Minibinder design against an actinomycete dTDP-4-dehydrorhamnose 3,5-epimerase

A leucine on one of the target's strands lies at the centre of this site, with polar and charged residues around the rim. The target is dTDP-4-dehydrorhamnose 3,5-epimerase from Actinomycetes, an enzyme of rhamnose biosynthesis, and the binder is a helical protein of 68 residues. All structures and outcomes here are computed from models of the interface, and none is measured.

Target sequence: MKIIETGIEGLIVFEPTPARDERGYFTRTFDVKIAAEAGVDPTSFMQENQSRSYQGVVRGLHGRLNRGEAKLVRCAHGAVLDVAIDTRVGSPTFGEMRTFLLDDQLHRQVYIPRGFLHGYQALTSVTDFCYKIDDFYGPGEDTTVNFADPELAVPWPAPITIVSERDRQGQSWAEYRRFLGVA

Starting binder: MKKILDIDLSDLEELLKDDSDSDGEFSLRDYAKLLFQQIKQEEKIGTGYYTEKEIKQVLKNFKEDRKR

Backbone model:
């Protein structure tokens, strides 16, 4: 399992080495020793979720207010372009974006610390996206920044097909910076 | 020791030549383009390294999985 730095503190990529043969593949997707080695508390995760999305679907950009929420994300079937934006007030990389190709070939995972915006676009006809979170779902703590915000200019690689009503109504990046007390 | 990506682009273009123009579908060429963008970015910041053999195998696996 490789641990790959991203240039943003705490935003970390994990890449396993799948064993392949004529039946398909086997890969370990979570290992407490590897997580701890990367500075990720393996006991922090409280829930694991899975979503299925069809080609071109965008989900995001989502954030969590107050305490925040960290995520460990992967694409179990198909491929997505994953997007993380550092929104930690005072971070030397505040407002910086990283994109990740997550798929069922390299089986990469991304640990996204508290204080990030997150979203993804499904690229294959069917995708299964899986993630662990370090908190329980809390109503009223979710926030959304518009996936098509022209300042962020997220480089979605394919035409967008479907976005939820909530995500379509996401605030601008400028509004969110103002809310955070950042100009 | 050298872990820098040194893929011969001509070899990869040969692998990609057989990929057809599939309207609306995510092709081997689409996947390879995103994979290369990712590798180039990681190479710039010195964080990720792949051999030509590893990249060719990933592309081959993607191609084979789509046949099934």
């Amino acid at each position: 399992m490789k641990i790959i730095e991203t240039g943003i503190e705490g935003l970390i990529v994990f890449e396993p080495t799948p064993a392949r043969d004529e039946r398909g593949y086997f890969t370990r997707t979570f290992d407490v020793k590897i997580a701890a080695e990367a500075g990720v508390d393996p006991t922090s995760f409280m829930q694991e979720n899975q979503s299925r999305s069809y080609q071109g679907v965008v989900r995001g950009l989502h954030g969590r207010l107050n305490r925040g929420e960290a995520k460990l994300v992967r694409c179990a079937h198909g491929a997505v372009l994953d997007v993380a934006i550092d929104t930690r007030v005072g971070s030397p990389t505040f407002g910086e974006m990283r994109t990740f190709l997550l798929d069922d070939q390299l089986h990469r995972q991304v640990y996204i610390p508290r204080g990030f915006l997150h979203g993804y676009q499904a690229l294959t006809s069917v995708t299964d996206f899986c993630y662990k979170i370090d908190d329980f779902y809390g109503p009223g703590e979710d926030t959304t920044v518009n996936f098509a915000d022209p300042e962020l200019a997220v480089p979605w690689p394919a035409p967008i097909t479907i976005v939820s009503e909530r995500d379509r109504q996401g605030q601008s990046w400028a509004e969110y910076r103002r809310f955070l007390g950042v100009a | 020791m050298k872990k820098i990506l040194d893929i011969d682009l001509s070899d990869l273009e040969e692998l990609l030549k057989d990929d057809s123009d599939s309207d609306g579908e995510f092709s081997l060429r689409d996947y390879a383009k995103l994979l290369f963008q990712q590798i180039k970015q990681e190479e710039k910041i010195g964080t990720g390294y792949y051999t030509e053999k590893e990249i060719k195998q990933v592309l081959k696996n993607f191609k084979e999985d789509r046949k099934r």

At the start, the binder's second helix lays Tyr31, Leu34 and Leu35 over that leucine, target Leu101, while its third helix meets target Arg20 and Gln105. Each variant is made from the best design so far, called the parent, and compared with it.

Variant 1. The binder takes glutamine in place of Ser27 and leucine in place of Asp30, two second-helix residues with no steady target contact. Predicted affinity is higher, and this becomes the parent. Gln27 rests against target Thr124 and hydrogen-bonds to the backbone of Ser125, while Leu30 packs on target Leu123 and Pro157. The pose shifts, moving binder Phe26 to target Gln55. Longer reach at 27 and a nonpolar group facing a nonpolar patch at 30 could both contribute.

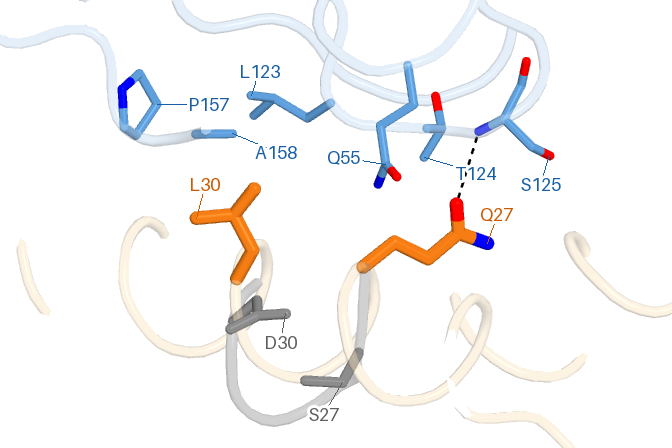
Binder replacements Ser27 to glutamine and Asp30 to leucine, with old side chains gray, new ones orange, and target residues including Leu123, Thr124, Ser125 and Pro157 blue. Throughout, dashed lines are the polar contacts of just the one model drawn; only those that persist from model to model count as bonds in the text.

Variant 2. Isoleucine goes in place of binder Leu34, which touches target Leu101 and Pro157, and tyrosine in place of Leu35, which also touches Leu101. The variant ranks far worse, and the model cannot place it reliably. Branching near the backbone at 34 or a bulky ring at 35 may spoil the fit over the central leucine.

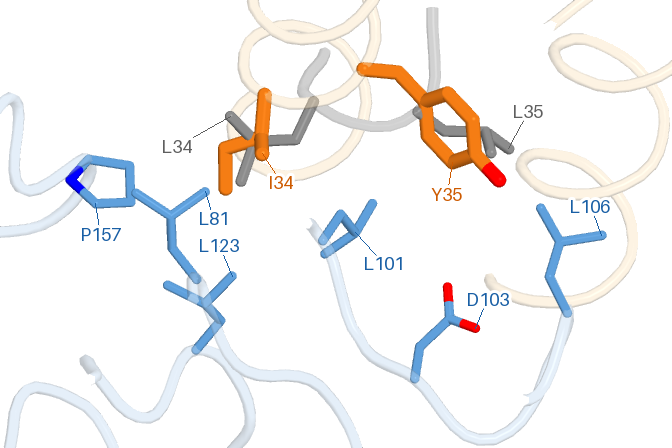
Binder Leu34 to isoleucine and Leu35 to tyrosine, with target Leu101, Leu106 and Pro157.

Variant 3. The third helix receives glutamate in place of Asn61, which lies against target Arg20, and histidine in place of Phe62, which lies on target Gln105 and Thr124. The modelled interface deteriorates sharply. Glu61 only grazes Arg20 and Gln105, and binder Asp65 loses its salt bridge to Arg20. His62 keeps Gln105 but loses Thr124, perhaps because its smaller, polar ring covers less surface.

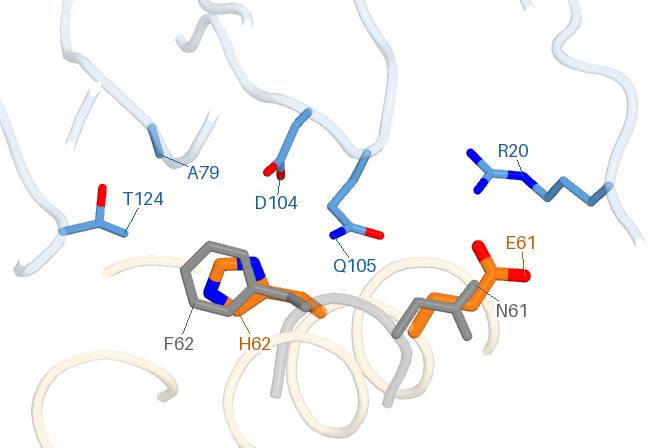
Binder Asn61 to glutamate and Phe62 to histidine, with target Arg20, Gln105 and Thr124.

Variant 4. This binder has methionine in place of Leu30, the partner of target Leu123 and Pro157, and isoleucine in place of Phe62, the partner of target Gln105 and Thr124. Predicted affinity is much lower, and no dependable pose emerges. Both new residues are hydrophobic, which suggests that shape also matters at one or both positions.

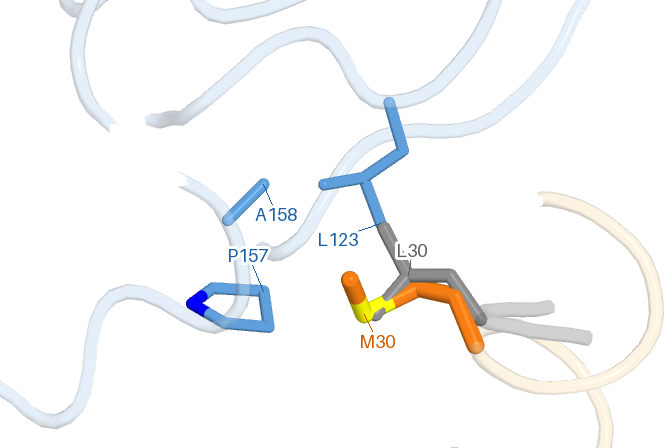
Binder Leu30 to methionine, with target Leu123, Pro157 and Ala158.

Variant 5. Valine stands in place of binder Gln38, which hydrogen-bonds to the backbone of target Leu101, and asparagine in place of Phe62, over target Gln105 and Thr124. The result is inferior by the score. Val38, whose side chain cannot hydrogen-bond, merely brushes target Leu101 and Arg108, and Asn62 retains only Gln105. Either loss could account for the decline.

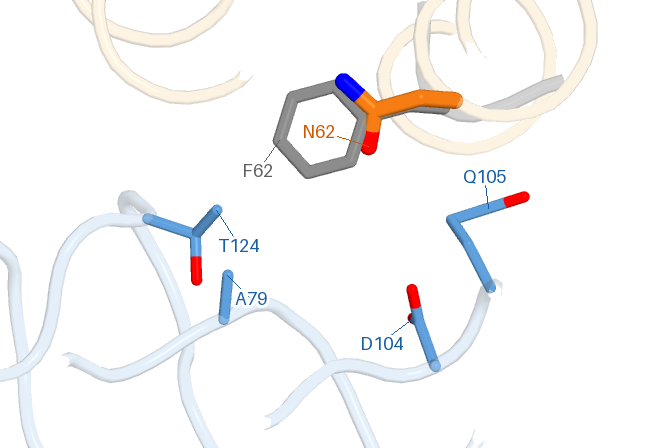
Binder Phe62 to asparagine, with target Asp104, Gln105 and Thr124.

Variant 6. Here the binder carries tyrosine in place of Glu42, which forms a salt bridge with target Arg108, and leucine in place of Phe62, again at target Gln105 and Thr124. The pair is predicted to impair binding severely, and the binder's placement becomes uncertain. Removing the charge pair, the flat ring or both is a plausible cause.

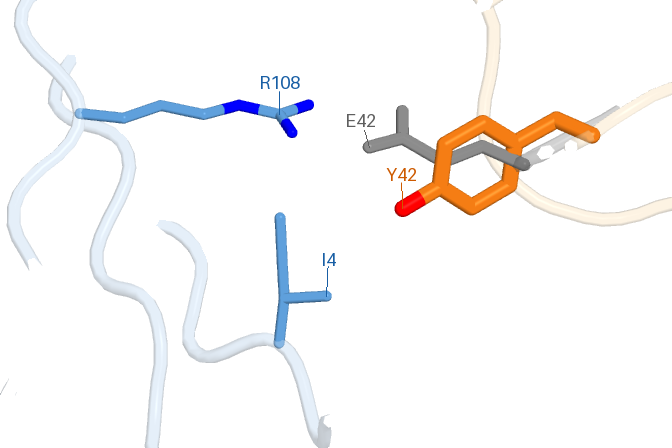
Binder Glu42 to tyrosine, with target Ile4 and Arg108 and the variant superimposed on the parent's pose.

Variant 7. Aspartate returns in place of binder Leu30, on target Leu123 and Pro157. Leucine goes in place of Tyr50, a loop residue that hydrogen-bonds to target Glu15 and touches Leu106. The variant ranks worse. Asp30 finds no lasting partner, and Leu50 keeps Leu106 but loses the bond to Glu15. The pose shifts, restoring the starting contacts of binder Phe26 and detaching Gln27, which hints that Leu30 helps set the helix's position.

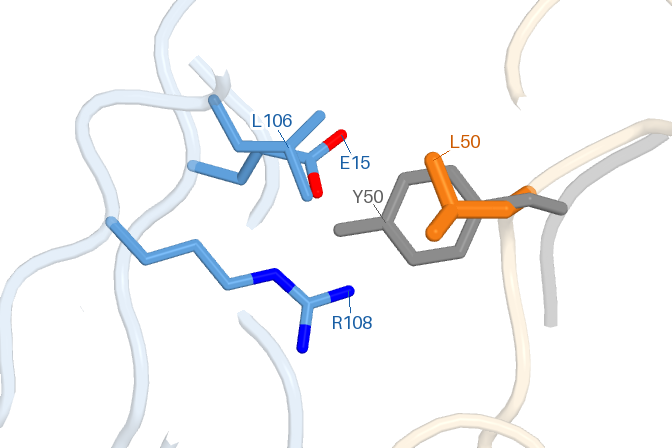
Binder Tyr50 to leucine, with target Glu15, Leu106 and Arg108 and the parent superimposed on the new pose.

Variant 8. The binder gets phenylalanine in place of Tyr31, which packs on target Ala79, Leu101 and Asp103 and hydrogen-bonds to Asp103. It also gets leucine in place of Ile45, which has no steady contact in this parent. The modelled interface improves, and both replacements are carried forward. Phe31 gives up the hydrogen bond but keeps the packing and adds target Gln105, while Leu45 stays clear of the target. The ring seems to matter more than the hydroxyl, though an indirect effect of Leu45 is possible.

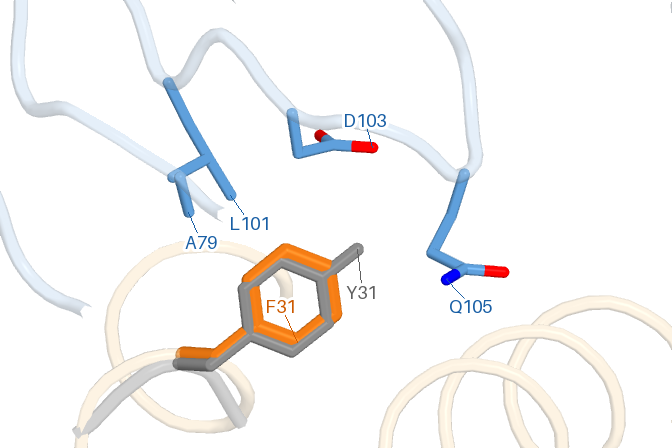
Binder Tyr31 to phenylalanine, with target Ala79, Leu101, Asp103 and Gln105.

Variant 9. The replacements are valine in place of binder Leu34, on target Leu101 and Pro157, and glutamine in place of Asn61, against target Arg20. Predicted affinity is far lower. Val34 keeps both partners and adds target Leu123, and Gln61 moves from Arg20 to target Gln105. These contacts do not explain so large a drop, although valine is shorter than leucine and less favorable in a helix.

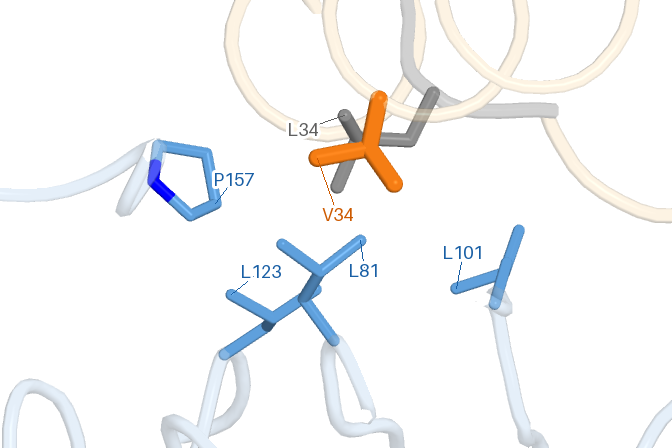
Binder Leu34 to valine, with target Leu101, Leu123 and Pro157.

Variant 10. The second helix takes tyrosine in place of Phe26, which touches target Gln55, and leucine in place of Ile39, which lacks a steady contact. This variant is superior by the score and becomes the parent. Tyr26 only skims target Gln55, Ala158 and Pro159, Leu39 just reaches target Arg108, and binder Gln38 now also packs on target Leu101. Such light contacts explain little, but leucine may steady the helix.

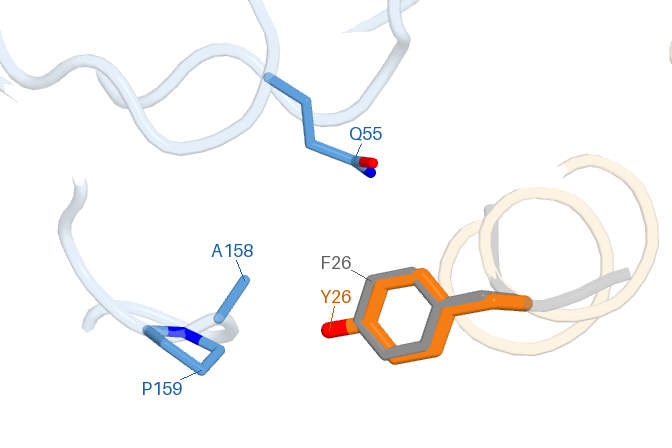
Binder Phe26 to tyrosine, with target Gln55, Ala158 and Pro159.

Variant 11. Tyrosine comes back in place of binder Phe31, over target Ala79, Leu101, Asp103 and Gln105, along with glutamine in place of Asn61, beside target Arg20. Predicted affinity is about the same, and the parent stays. Tyr31 regains its bond to Asp103, Gln61 turns to Gln105, and binder Asp65 loses its salt bridge to Arg20. Unless the effects cancel, either ring serves at 31 and Gln61 is tolerated, which points to Val34 as the likelier liability in variant 9.

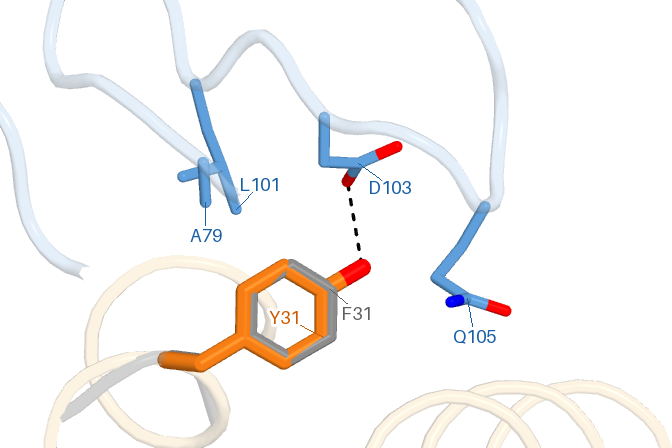
Binder Phe31 to tyrosine, with target Ala79, Leu101, Asp103 and Gln105.

Variant 12. Methionine goes in place of binder Gln27, which touches target Thr124 and bonds to the Ser125 backbone. Tyrosine goes in place of Arg66, which in this parent forms a salt bridge with target Asp104. Together they are predicted to impair binding. Met27 lies on Thr124 and Ser125 without the hydrogen bond. Tyr66 packs on target His77, Gly78 and Thr124 and hydrogen-bonds to Asp104 and the Gly78 backbone. The added contacts apparently fail to repay the lost backbone bond and charge pair.

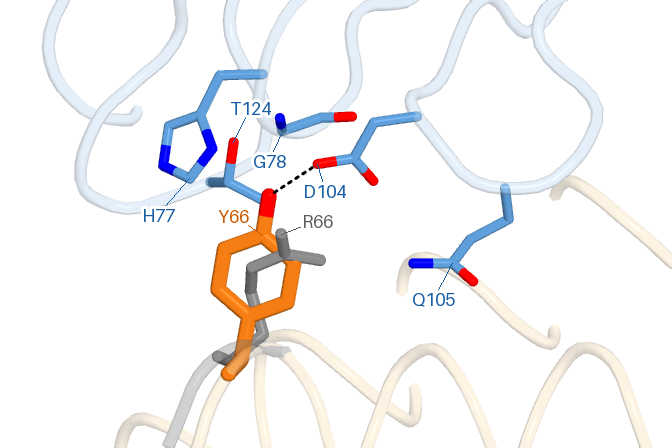
Binder Arg66 to tyrosine, with target His77, Gly78, Asp104 and Thr124.

Variant 13. The binder has asparagine in place of Gln27, at target Thr124 and Ser125, and lysine in place of Phe31, at target Ala79, Leu101, Asp103 and Gln105. It ranks much worse and yields no trustworthy pose. Asparagine may be too short to reach the backbone, and lysine, despite the nearby aspartate, may be a poor cover for Ala79 and Leu101.

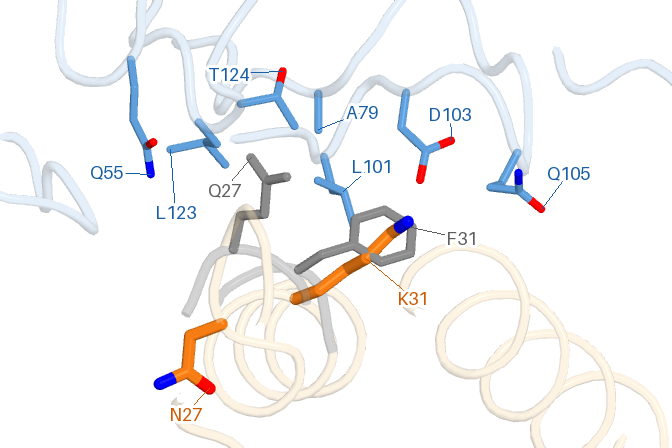
Binder Gln27 to asparagine and Phe31 to lysine, with target Ala79, Leu101, Asp103 and Thr124.

Variant 14. Serine stands in place of binder Tyr50, which bonds to target Glu15 and packs on Glu15 and Leu106, and tryptophan in place of Asn61, next to target Arg20. The modelled interface deteriorates greatly. Ser50 makes only a hydrogen bond from its backbone to target Arg108. Trp61 lies on target Gln105, and the bridge from binder Asp65 to Arg20 is lost. That bridge also breaks in variant 11 without a net penalty, so the missing tyrosine or tryptophan's bulk is more suspect.

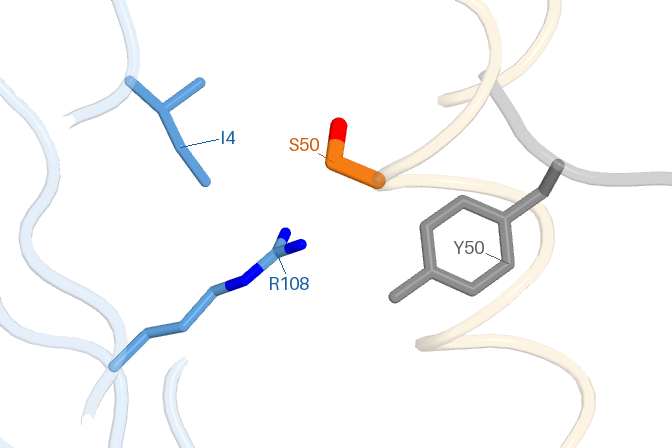
Binder Tyr50 to serine, with target Ile4 and Arg108 and the parent superimposed on the new pose.

Variant 15. Leucine goes in place of binder Gln27, on target Thr124 and Ser125, and isoleucine in place of Leu30, on target Leu123 and Pro157. Predicted affinity is far lower, with the pose left in doubt. Leucine's side chain cannot make the backbone hydrogen bond, and isoleucine's different branching may fit the nonpolar patch poorly.

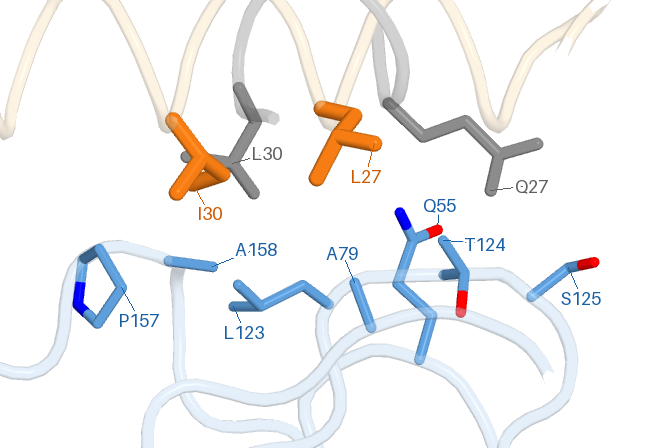
Binder Gln27 to leucine and Leu30 to isoleucine, with target Leu123, Thr124, Ser125 and Pro157.

Variant 16. The binder takes glutamine in place of both Glu42 and Arg66, the salt-bridge partners of target Arg108 and Asp104, respectively. The outcome is markedly inferior by the score. Gln42 still hydrogen-bonds to Arg108, but Gln66 has no stable contact, and binder Gln27 loses its bond to target Ser125. Charge probably matters at one or both positions.

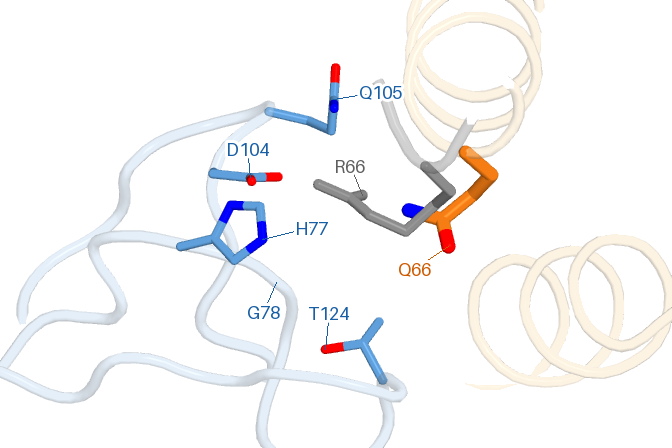
Binder Arg66 to glutamine, with target His77, Asp104 and Thr124.

Variant 17. This variant has arginine in place of binder Gln27, at target Thr124 and Ser125, and histidine in place of Phe31, at target Ala79, Leu101, Asp103 and Gln105. It ranks far worse. Arg27 touches target Gln55, Thr124 and Ser125 without the backbone bond. His31 makes the same contacts as tyrosine, including the bond to Asp103, but binder Leu30 comes off target Leu123 and Pro157. The long arginine or the more polar ring may unseat this end of the helix.

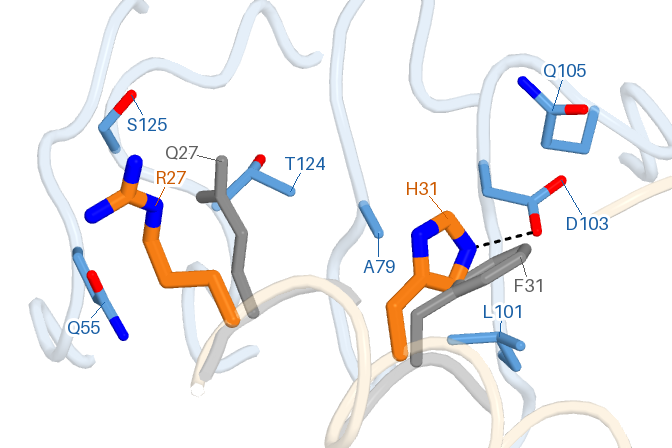
Binder Gln27 to arginine and Phe31 to histidine, with target Gln55, Leu101, Asp103 and Ser125.

The best design overall is variant 10, which carries Tyr26, Gln27, Leu30, Phe31, Leu39 and Leu45. It ranks far better than the start, and its interface is predicted with confidence.

Final binder: MKKILDIDLSDLEELLKDDSDSDGEYQLRLFAKLLFQQLKQEEKLGTGYYTEKEIKQVLKNFKEDRKR

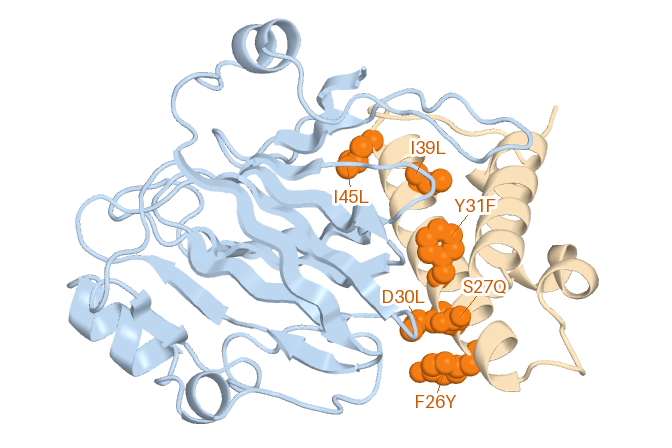
The final complex, with the target pale blue, the binder pale orange, and side chains that differ from the start as orange spheres.

The predictions favor a nonpolar centre on the binder's second helix: leucines at 30, 34 and 35 covering target Leu123, Pro157 and Leu101, and phenylalanine or tyrosine at 31 over target Ala79 and Leu101. Binder Gln27 and Gln38 flank it, bonding to the target backbone at Ser125 and Leu101. Farther out, the favored binder residues are Phe62 on target Gln105 and Thr124, Tyr50 at target Glu15, and the charged Glu42 and Arg66 opposite target Arg108 and Asp104. Binder Asn61 and Asp65 meet target Arg20, though that contact appears less critical.

Because replacements come in pairs, the case against any single one is an inference. With that limit, the predictions argue against valine or isoleucine at the central leucines, lysine or histidine at 31, and removing the rim's charge pairs or tyrosine. They also favor keeping Gln27, Leu30 and Phe62, since every variant that replaces one of them ranks worse, even when the new side chain is chemically similar.